Q: The target is an Arm DNA-binding domain-containing protein from Pseudomonadota, possibly just one domain of it: MLTDAKIRSAKPADRAWRLADTGGLFVHITPAGKKIWRYRYKFEKREKLLTLGHYPGVSLTDARAEREKARRILREGRDPSVEAKIVRLAARVNTATTFEAVARMVRAA

The starting nanobody, numbered sequentially along its chain, is: QVQLVESGGGLVQAGDSLRLSCAASGRTFTIDYMGWFRQAPGKERERVASIYGDDPDTDYADSVKGRFTISRDNAKRTLYLQMNTLKPEDTAVYYCAAYGINDKQYWGQGTQVTVSS

This is the structural model for those sequences.
């Protein structure tokens, strides 16, 4: 299990490396020192990765909550990565386009 | 198992632009991240740019920030490097790399970029 202290003290190396939490959650430490939350899961027999944000703006507690949201979507039979893309795209076109219209376009692709 | 093939290199003048492509083929595996590296004669291979995930989180060497842009098209399984405002110092063999979640590394053969002053 990760702790805040372990993430804070992680230093960049010549190659990106990872610190694992539980349930497929990990943080990527890049050579430039970025700390990127990733969630590893399987969907339709394929391994997939979802980016959940950056530490420390997205805290350890927040990242675990986002993992649980993604796990719930997965249990419902939907791809958490597709659902996250729908939300992101809907936010960009929030004036004349409904969330449902954007979702239909992404899920059809 | 994965093959990476770079293209788009060549000889250009300082100030010109080039776009490198890296096509990935072979068995499907989950790539953790991809990047571009370069090696000038007599120098060690250095990181140029890296890209993490589908929503592009990127990382650049200081010497190329603002001039180079890394991108990826997952549908085409292709990595790109847009190189603008090229300098003679950018002369090198450019390599594409992919890193799997199993910590395996895959490298292309390289493509030569030569920038004359």
């Amino acid at each position: 299990m990760l702790t805040d202290a372990k993430i804070r003290s992680a230093k960049p190396a010549d190659r990106a490396w990872r610190l694992a939490d539980t349930g497929g959650l990990f943080v990527h430490i890049t050579p430039a020192g970025k700390k990127i939350w990733r969630y590893r899961y399987k969907f339709e027999k394929r391994e997939k990765l979802l980016t959940l944000g950056h530490y420390p703006g997205v805290s350890l507690t927040d990242a675990r909550a986002e993992r649980e949201k993604a796990r719930r979507i997965l249990r419902e039979g939907r791809d958490p990565s597709v659902e996250a893309k729908i939300v992101r795209l809907a936010a960009r076109v929030n004036t004349a386009t409904t969330f449902e219209a954007v979702a239909r376009m992404v899920r059809a692709a | 198992q994965v093959q990476l093939v770079e293209s788009g290199g060549g000889l250009v003048q300082a100030g010109d632009s080039l776009r490198l492509s890296c096509a990935a083929s072979g068995r499907t595996f989950t790539i953790d991240y991809m990047g571009w590296f370069r090696q000038a004669p007599g120098k060690e291979r250095e990181r140029v740019a890296s890209i993490y995930g589908d929503d592009p989180d990127t990382d650049y060497a200081d010497s190329v920030k603002g001039r180079f842009t890394i991108s990826r098209d997952n549908a085409k399984r292709t990595l790109y490097l847009q190189m603008n405002t090229l300098k003679p110092e950018d002369t090198a063999v450019y390599y594409c790399a992919a890193y799997g979640i199993n910590d395996k590394q895959y490298w292309g053969q390289g493509t030569q970029v030569t920038v004359s002053s």

A: All structures and binding effects here come from computation rather than measurement.

Q: Is the Y33W mutant predicted to bind better than the starting sequence?

A: No, it's predicted to bind less well. The binder's Tyr33, in CDR1, rests against target Ala16 and His28. With tryptophan there is no reliable pose, so the larger ring may not fit.

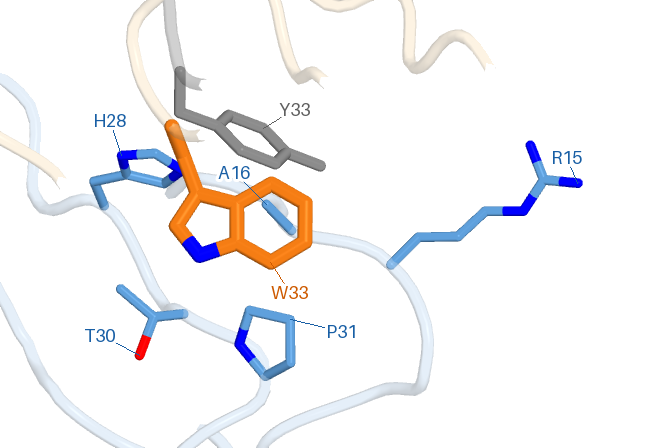
Y33W near target Ala16 and His28, with the old side chain gray, the new one orange and target residues blue. Here and below, any dashes link polar atoms that lie close in one sampled model; the text counts only contacts that most of the models share.

Q: True or false: F29D/Y99F strengthens predicted binding.

A: True, predicted binding improves, and this becomes the parent sequence. In CDR1, Phe29 has no steady contact, whereas Asp29 lies against target Arg46 and Glu47 and hydrogen-bonds to the Glu47 backbone, a bond the binder's Thr30 gives up. In CDR3, Phe99 meets target Arg15 as tyrosine does. An acid beside arginine makes sense, but neither edit is tested alone.

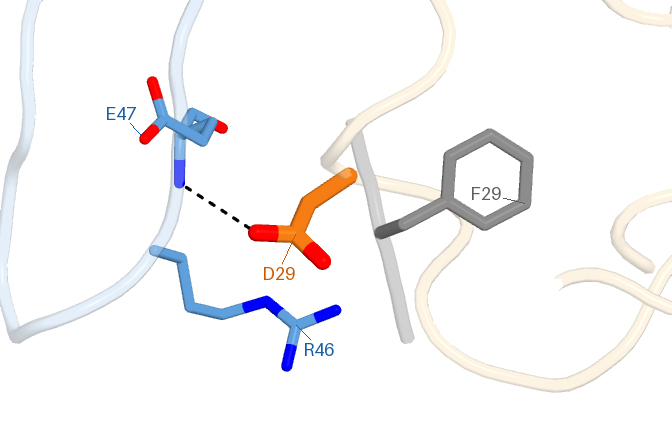
F29D beside target Arg46 and Glu47.

Q: Is modelled binding worse or better with T30E?

A: Worse. The binder's Thr30 grazes target Glu47, while Glu30 finds no steady partner, and neighboring Asp29 loses its hold on Glu47. New packing on target Leu49 apparently doesn't compensate.

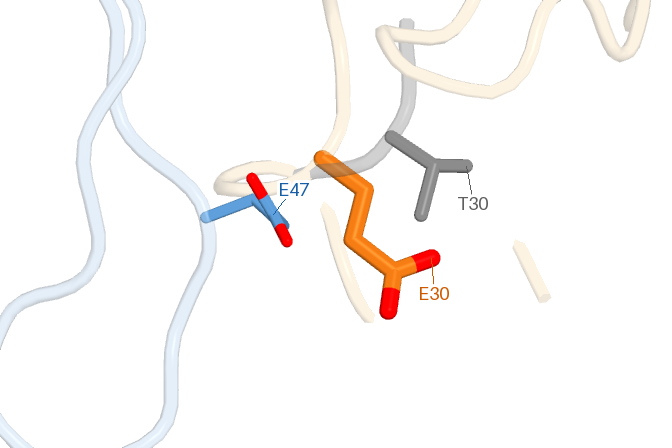
T30E near target Glu47.

Q: Tell me plainly whether D29Q helps or harms binding.

A: It harms predicted binding. Gln29 only brushes target Arg46 and Glu47, without the aspartate's backbone hydrogen bond. A short, negative side chain probably suits this spot better than a longer, neutral one.

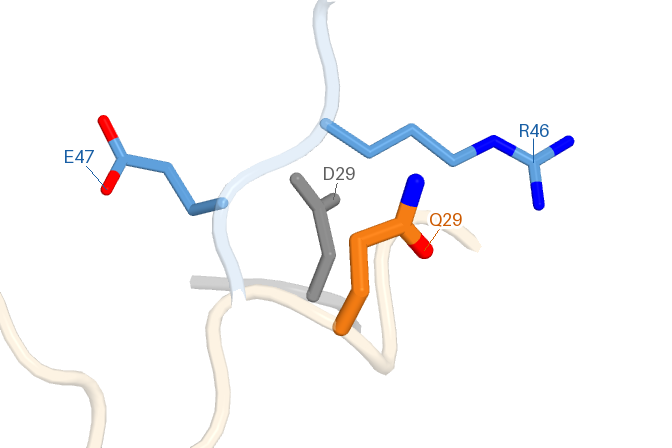
D29Q beside target Arg46 and Glu47.

Q: Does T30E/G100L/D103Q make a better binder than the parent sequence?

A: Yes, it's the better binder in the predictions, and all three edits are kept. Glu30 now packs against target Glu47, while the binder's Asp29 lets go of it. In CDR3, Leu100 skims target Arg18 as glycine does, and Gln103 replaces a salt bridge to that arginine with packing. Since T30E alone is unfavorable, the gain presumably depends on one or both CDR3 edits, though the contacts don't show how.

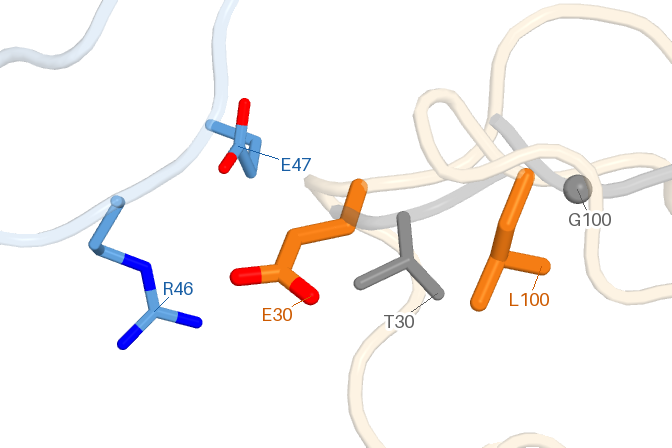
T30E/G100L with target Arg46 and Glu47.

Q: True or false: Y33W/D57S/D59N strengthens binding.

A: False; predicted binding gets much weaker, with no dependable pose. In the parent's CDR2, Asp57 forms a salt bridge with target Lys34 and a hydrogen bond with His54, while Asp59 hydrogen-bonds to target Thr30 and the Ala32 backbone. Removing these charges from a basic surface could be costly, but Y33W is unfavorable even alone, so the blame can't be divided.

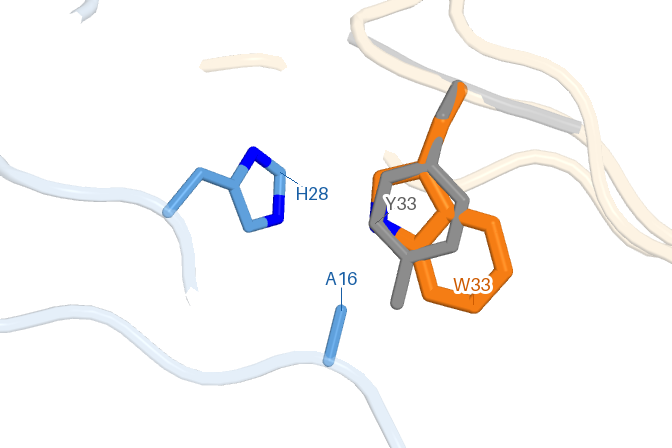
Y33W laid onto the parent's pose, beside target Ala16 and His28.

Q: Is binding worse or better with Y52G/T58L/L100W?

A: Far worse in the model, which can't place the binder with confidence. In CDR2, Tyr52 covers target Ala16, His28, Thr30 and Ile36, and the Thr58 backbone hydrogen-bonds to target Lys34. Glycine removes that packing side chain, leucine may disturb the backbone, and tryptophan adds bulk to CDR3. Any of these could contribute.

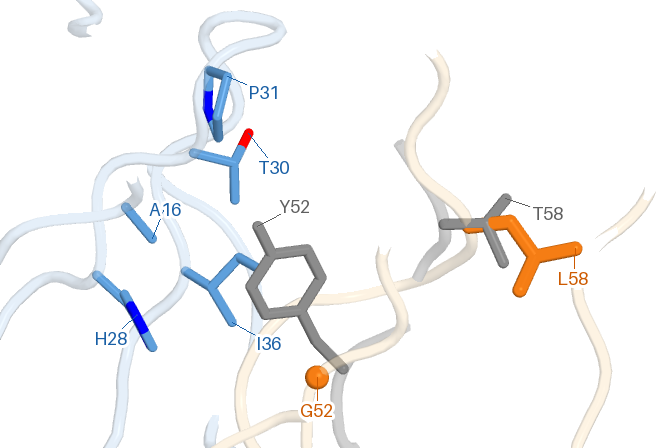
Y52G/T58L laid onto the parent's pose, near target Ala16, His28, Thr30 and Ile36.

Q: Does Y33I help or harm?

A: It harms predicted binding greatly, leaving no convincing pose. Both a larger ring and a branched aliphatic side chain fare poorly here, which suggests that target Ala16 and His28 suit tyrosine's size and flat shape.

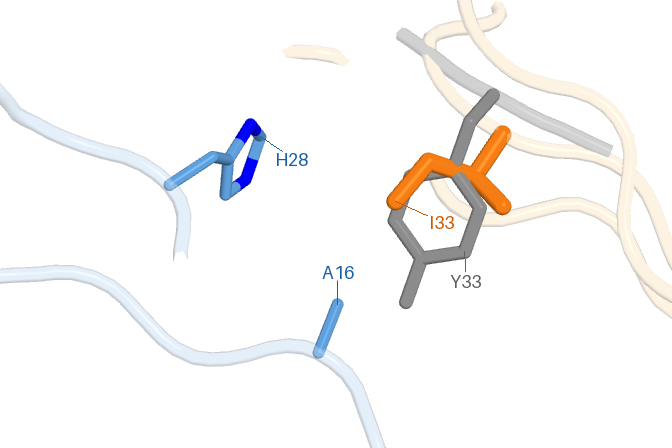
Y33I beside target Ala16 and His28.

Q: Is the D54A/I101V mutant a better binder than the parent sequence?

A: No, it's predicted to be poorer. In CDR2, Asp54 only grazes target Arg88, and Ala54 only grazes target Thr51. In CDR3, Val101 keeps isoleucine's backbone hydrogen bond to target Arg18 and its packing on Arg40, Glu47, Lys48 and Leu49. The binder's Asp59 does lose its hydrogen bond to target Thr30, but other contacts appear, so the cause is unclear.

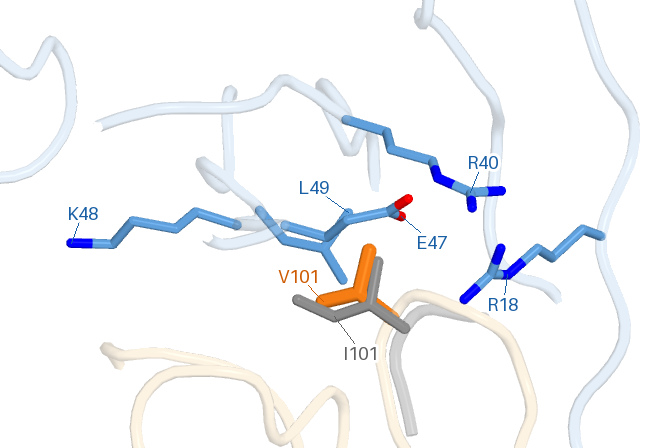
I101V among target Arg18, Arg40, Glu47, Lys48 and Leu49.

Q: True or false: D32F/Q105W strengthens binding.

A: False; computed binding falls sharply, and no pose is trustworthy. Asp32, in CDR1, forms salt bridges with target Arg18 and Arg38, which phenylalanine cannot make. Gln105, in CDR3, hardly reaches target Arg15. Losing the acid is the likelier cause, although the edits aren't separated.

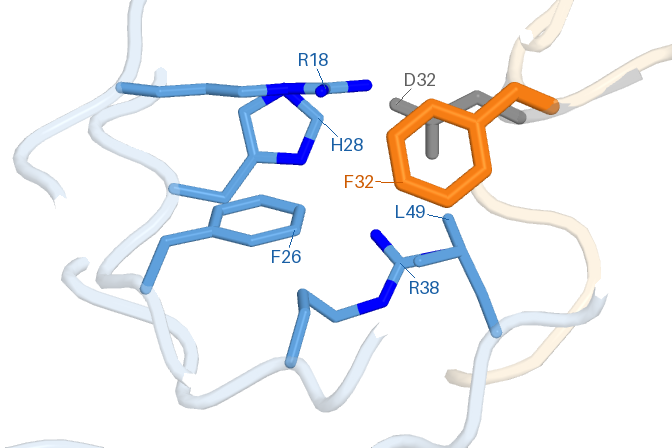
D32F laid onto the parent's pose, near target Arg18, Arg38 and Leu49.

Q: Is binding worse or better with D59F?

A: Much worse, by prediction, with no settled pose. The binder's Asp59 fits against target Pro31 and Ala32, hydrogen-bonding to Thr30 and the Ala32 backbone. A phenyl ring can't make those bonds and may crowd the target's loop.

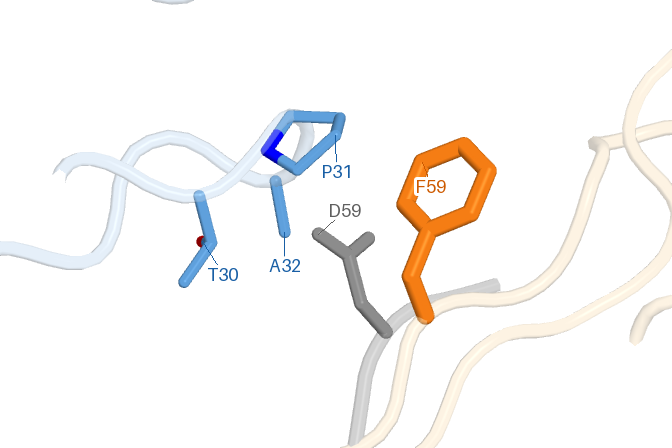
D59F beside target Thr30, Pro31 and Ala32.

Q: Tell me plainly whether Y52L helps or harms.

A: It helps predicted binding and joins the parent sequence. Leu52 keeps tyrosine's contacts with target His28 and Ile36, leaves Ala16 and Thr30, and reaches Arg38. The binder's Asp54 gains a salt bridge to Arg38 and a hydrogen bond to the target's Thr51 backbone, and the binder's Asp32 adds a backbone hydrogen bond to Arg38. The smaller hydrophobic side chain may let CDR2 settle closer while still packing.

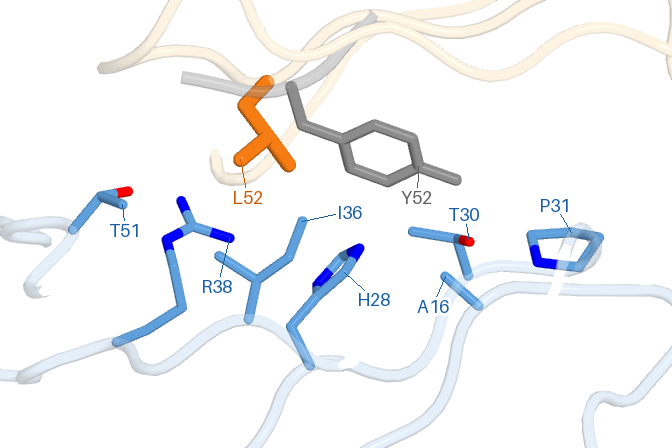
Y52L among target His28, Ile36, Arg38 and their neighbors.

Q: Is the D55I version a better binder than the parent sequence?

A: Yes, it's expected to bind better, so it carries forward. Asp55, in CDR2, pairs with target Arg88 in the starting design but by now simply lies against target Thr51. Ile55 does the same, and a nonpolar side chain may suit that role better than an unpaired charge. The gain comes despite the binder losing Asp32's backbone bond to target Arg38 and Asp57's packing on target Ile36.

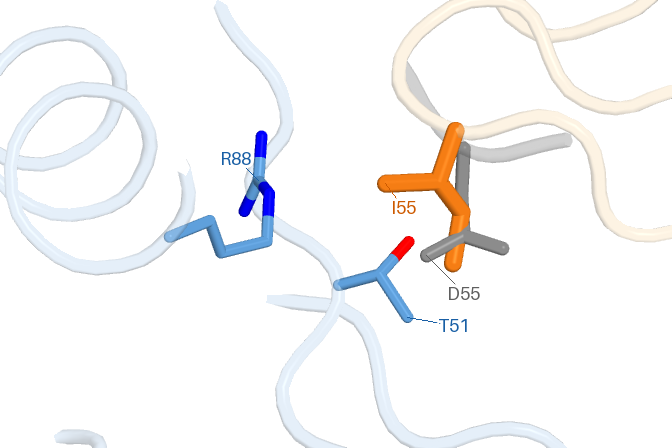
D55I with target Thr51 and Arg88.

Q: True or false: I101V alone strengthens binding.

A: False; predicted binding is essentially unchanged, and the parent keeps isoleucine. Valine preserves the backbone bond to target Arg18 and the packing on Arg40, Glu47, Lys48 and Leu49, so the extra carbon seems dispensable. That points to D54A in the earlier pairing, although the parent has since changed.

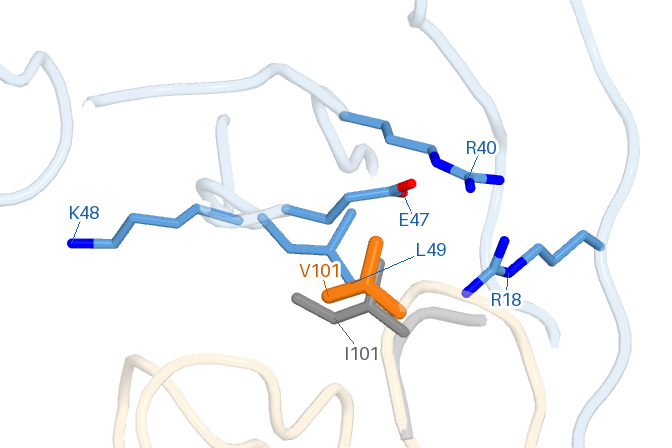
I101V among target Arg18, Arg40, Glu47, Lys48 and Leu49.

Q: Is binding worse or better with T58L by itself?

A: Worse, in the model. The backbone hydrogen bond from the binder's position 58 to target Lys34 disappears. So do Leu52's packing on target Ile36 and Asp54's bonds to target Arg38 and the Thr51 backbone. Threonine may be holding CDR2 in a shape that leucine doesn't support.

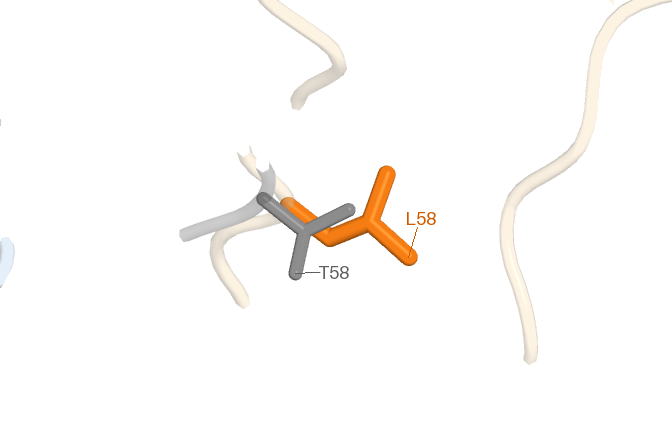
T58L, with no target residue close enough to be drawn.

Q: Does D54A alone help or harm?

A: It harms predicted binding severely, and the pose becomes uncertain. The binder's Asp54 now has a salt bridge to target Arg38 and hydrogen bonds to Thr51, which a methyl group can't replace. The milder loss in the earlier pairing fits with Asp54 being scarcely engaged before Y52L.

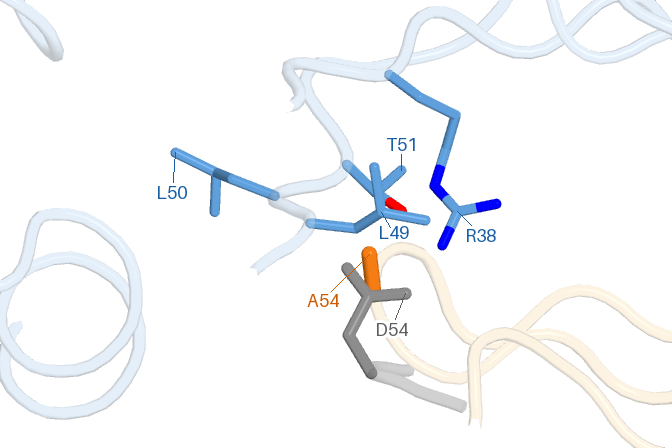
D54A laid onto the parent's pose, near target Arg38 and Thr51.

Q: Is the L100I mutant a better binder than the parent sequence?

A: No, it's predicted to be far poorer, with no reliable pose. The binder's Leu100 only skims target Arg18, so contacts don't explain this. Isoleucine branches next to the backbone, unlike leucine or glycine, and might distort CDR3.

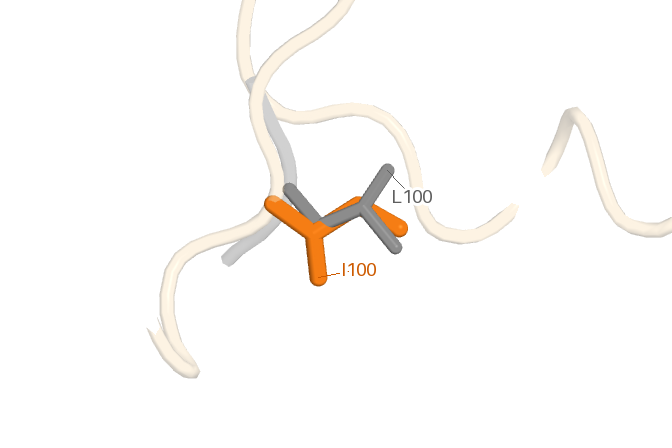
L100I laid onto the parent's pose, with no target residue close enough to be drawn.

Q: Which design comes out best overall?

A: The one carrying F29D/T30E/Y52L/D55I/Y99F/G100L/D103Q, which has a confidently modelled interface and is predicted to bind far better than the start: QVQLVESGGGLVQAGDSLRLSCAASGRTDEIDYMGWFRQAPGKERERVASILGDIPDTDYADSVKGRFTISRDNAKRTLYLQMNTLKPEDTAVYYCAAFLINQKQYWGQGTQVTVSS

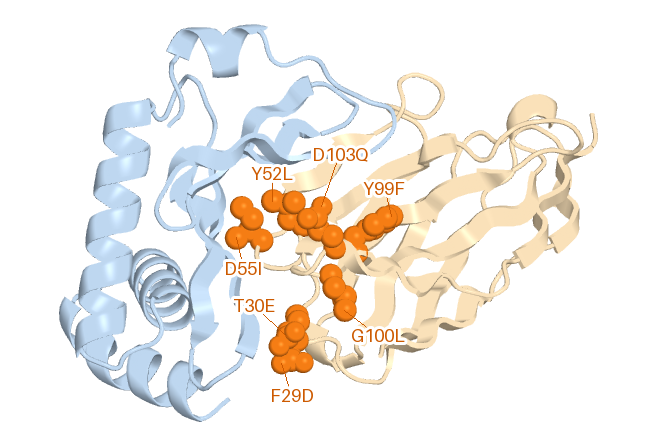
The final complex, with the target pale blue, the binder pale orange and side chains that differ from the start as orange spheres.

Q: What does this target want from a binder?

A: The predictions favor well-placed acids against its basic surface: binder Asp32 for target Arg18 and Arg38, Asp54 for Arg38 and Thr51, Asp57 for Lys34, and Asp29 for Arg46. Binder Asp59 supplies hydrogen bonds to target Thr30 and Ala32. The evidence is most direct for positions 29, 54 and 59, since 32 and 57 change only alongside other edits.

For packing, they favor binder Tyr33 against target Ala16 and His28, Leu52 against His28, Ile36 and Arg38, Ile55 against Thr51, and isoleucine or valine at 101 against the patch around Leu49. Acids aren't needed everywhere: binder position 55 does better without one, and Glu30 appears in an improved design only together with Leu100 and Gln103.

The predictions argue against tryptophan or isoleucine at binder position 33, nonpolar replacements for the engaged aspartates, leucine at 58 and isoleucine at 100. The last two warn that side chains with little target contact can still matter, probably by shaping the loops.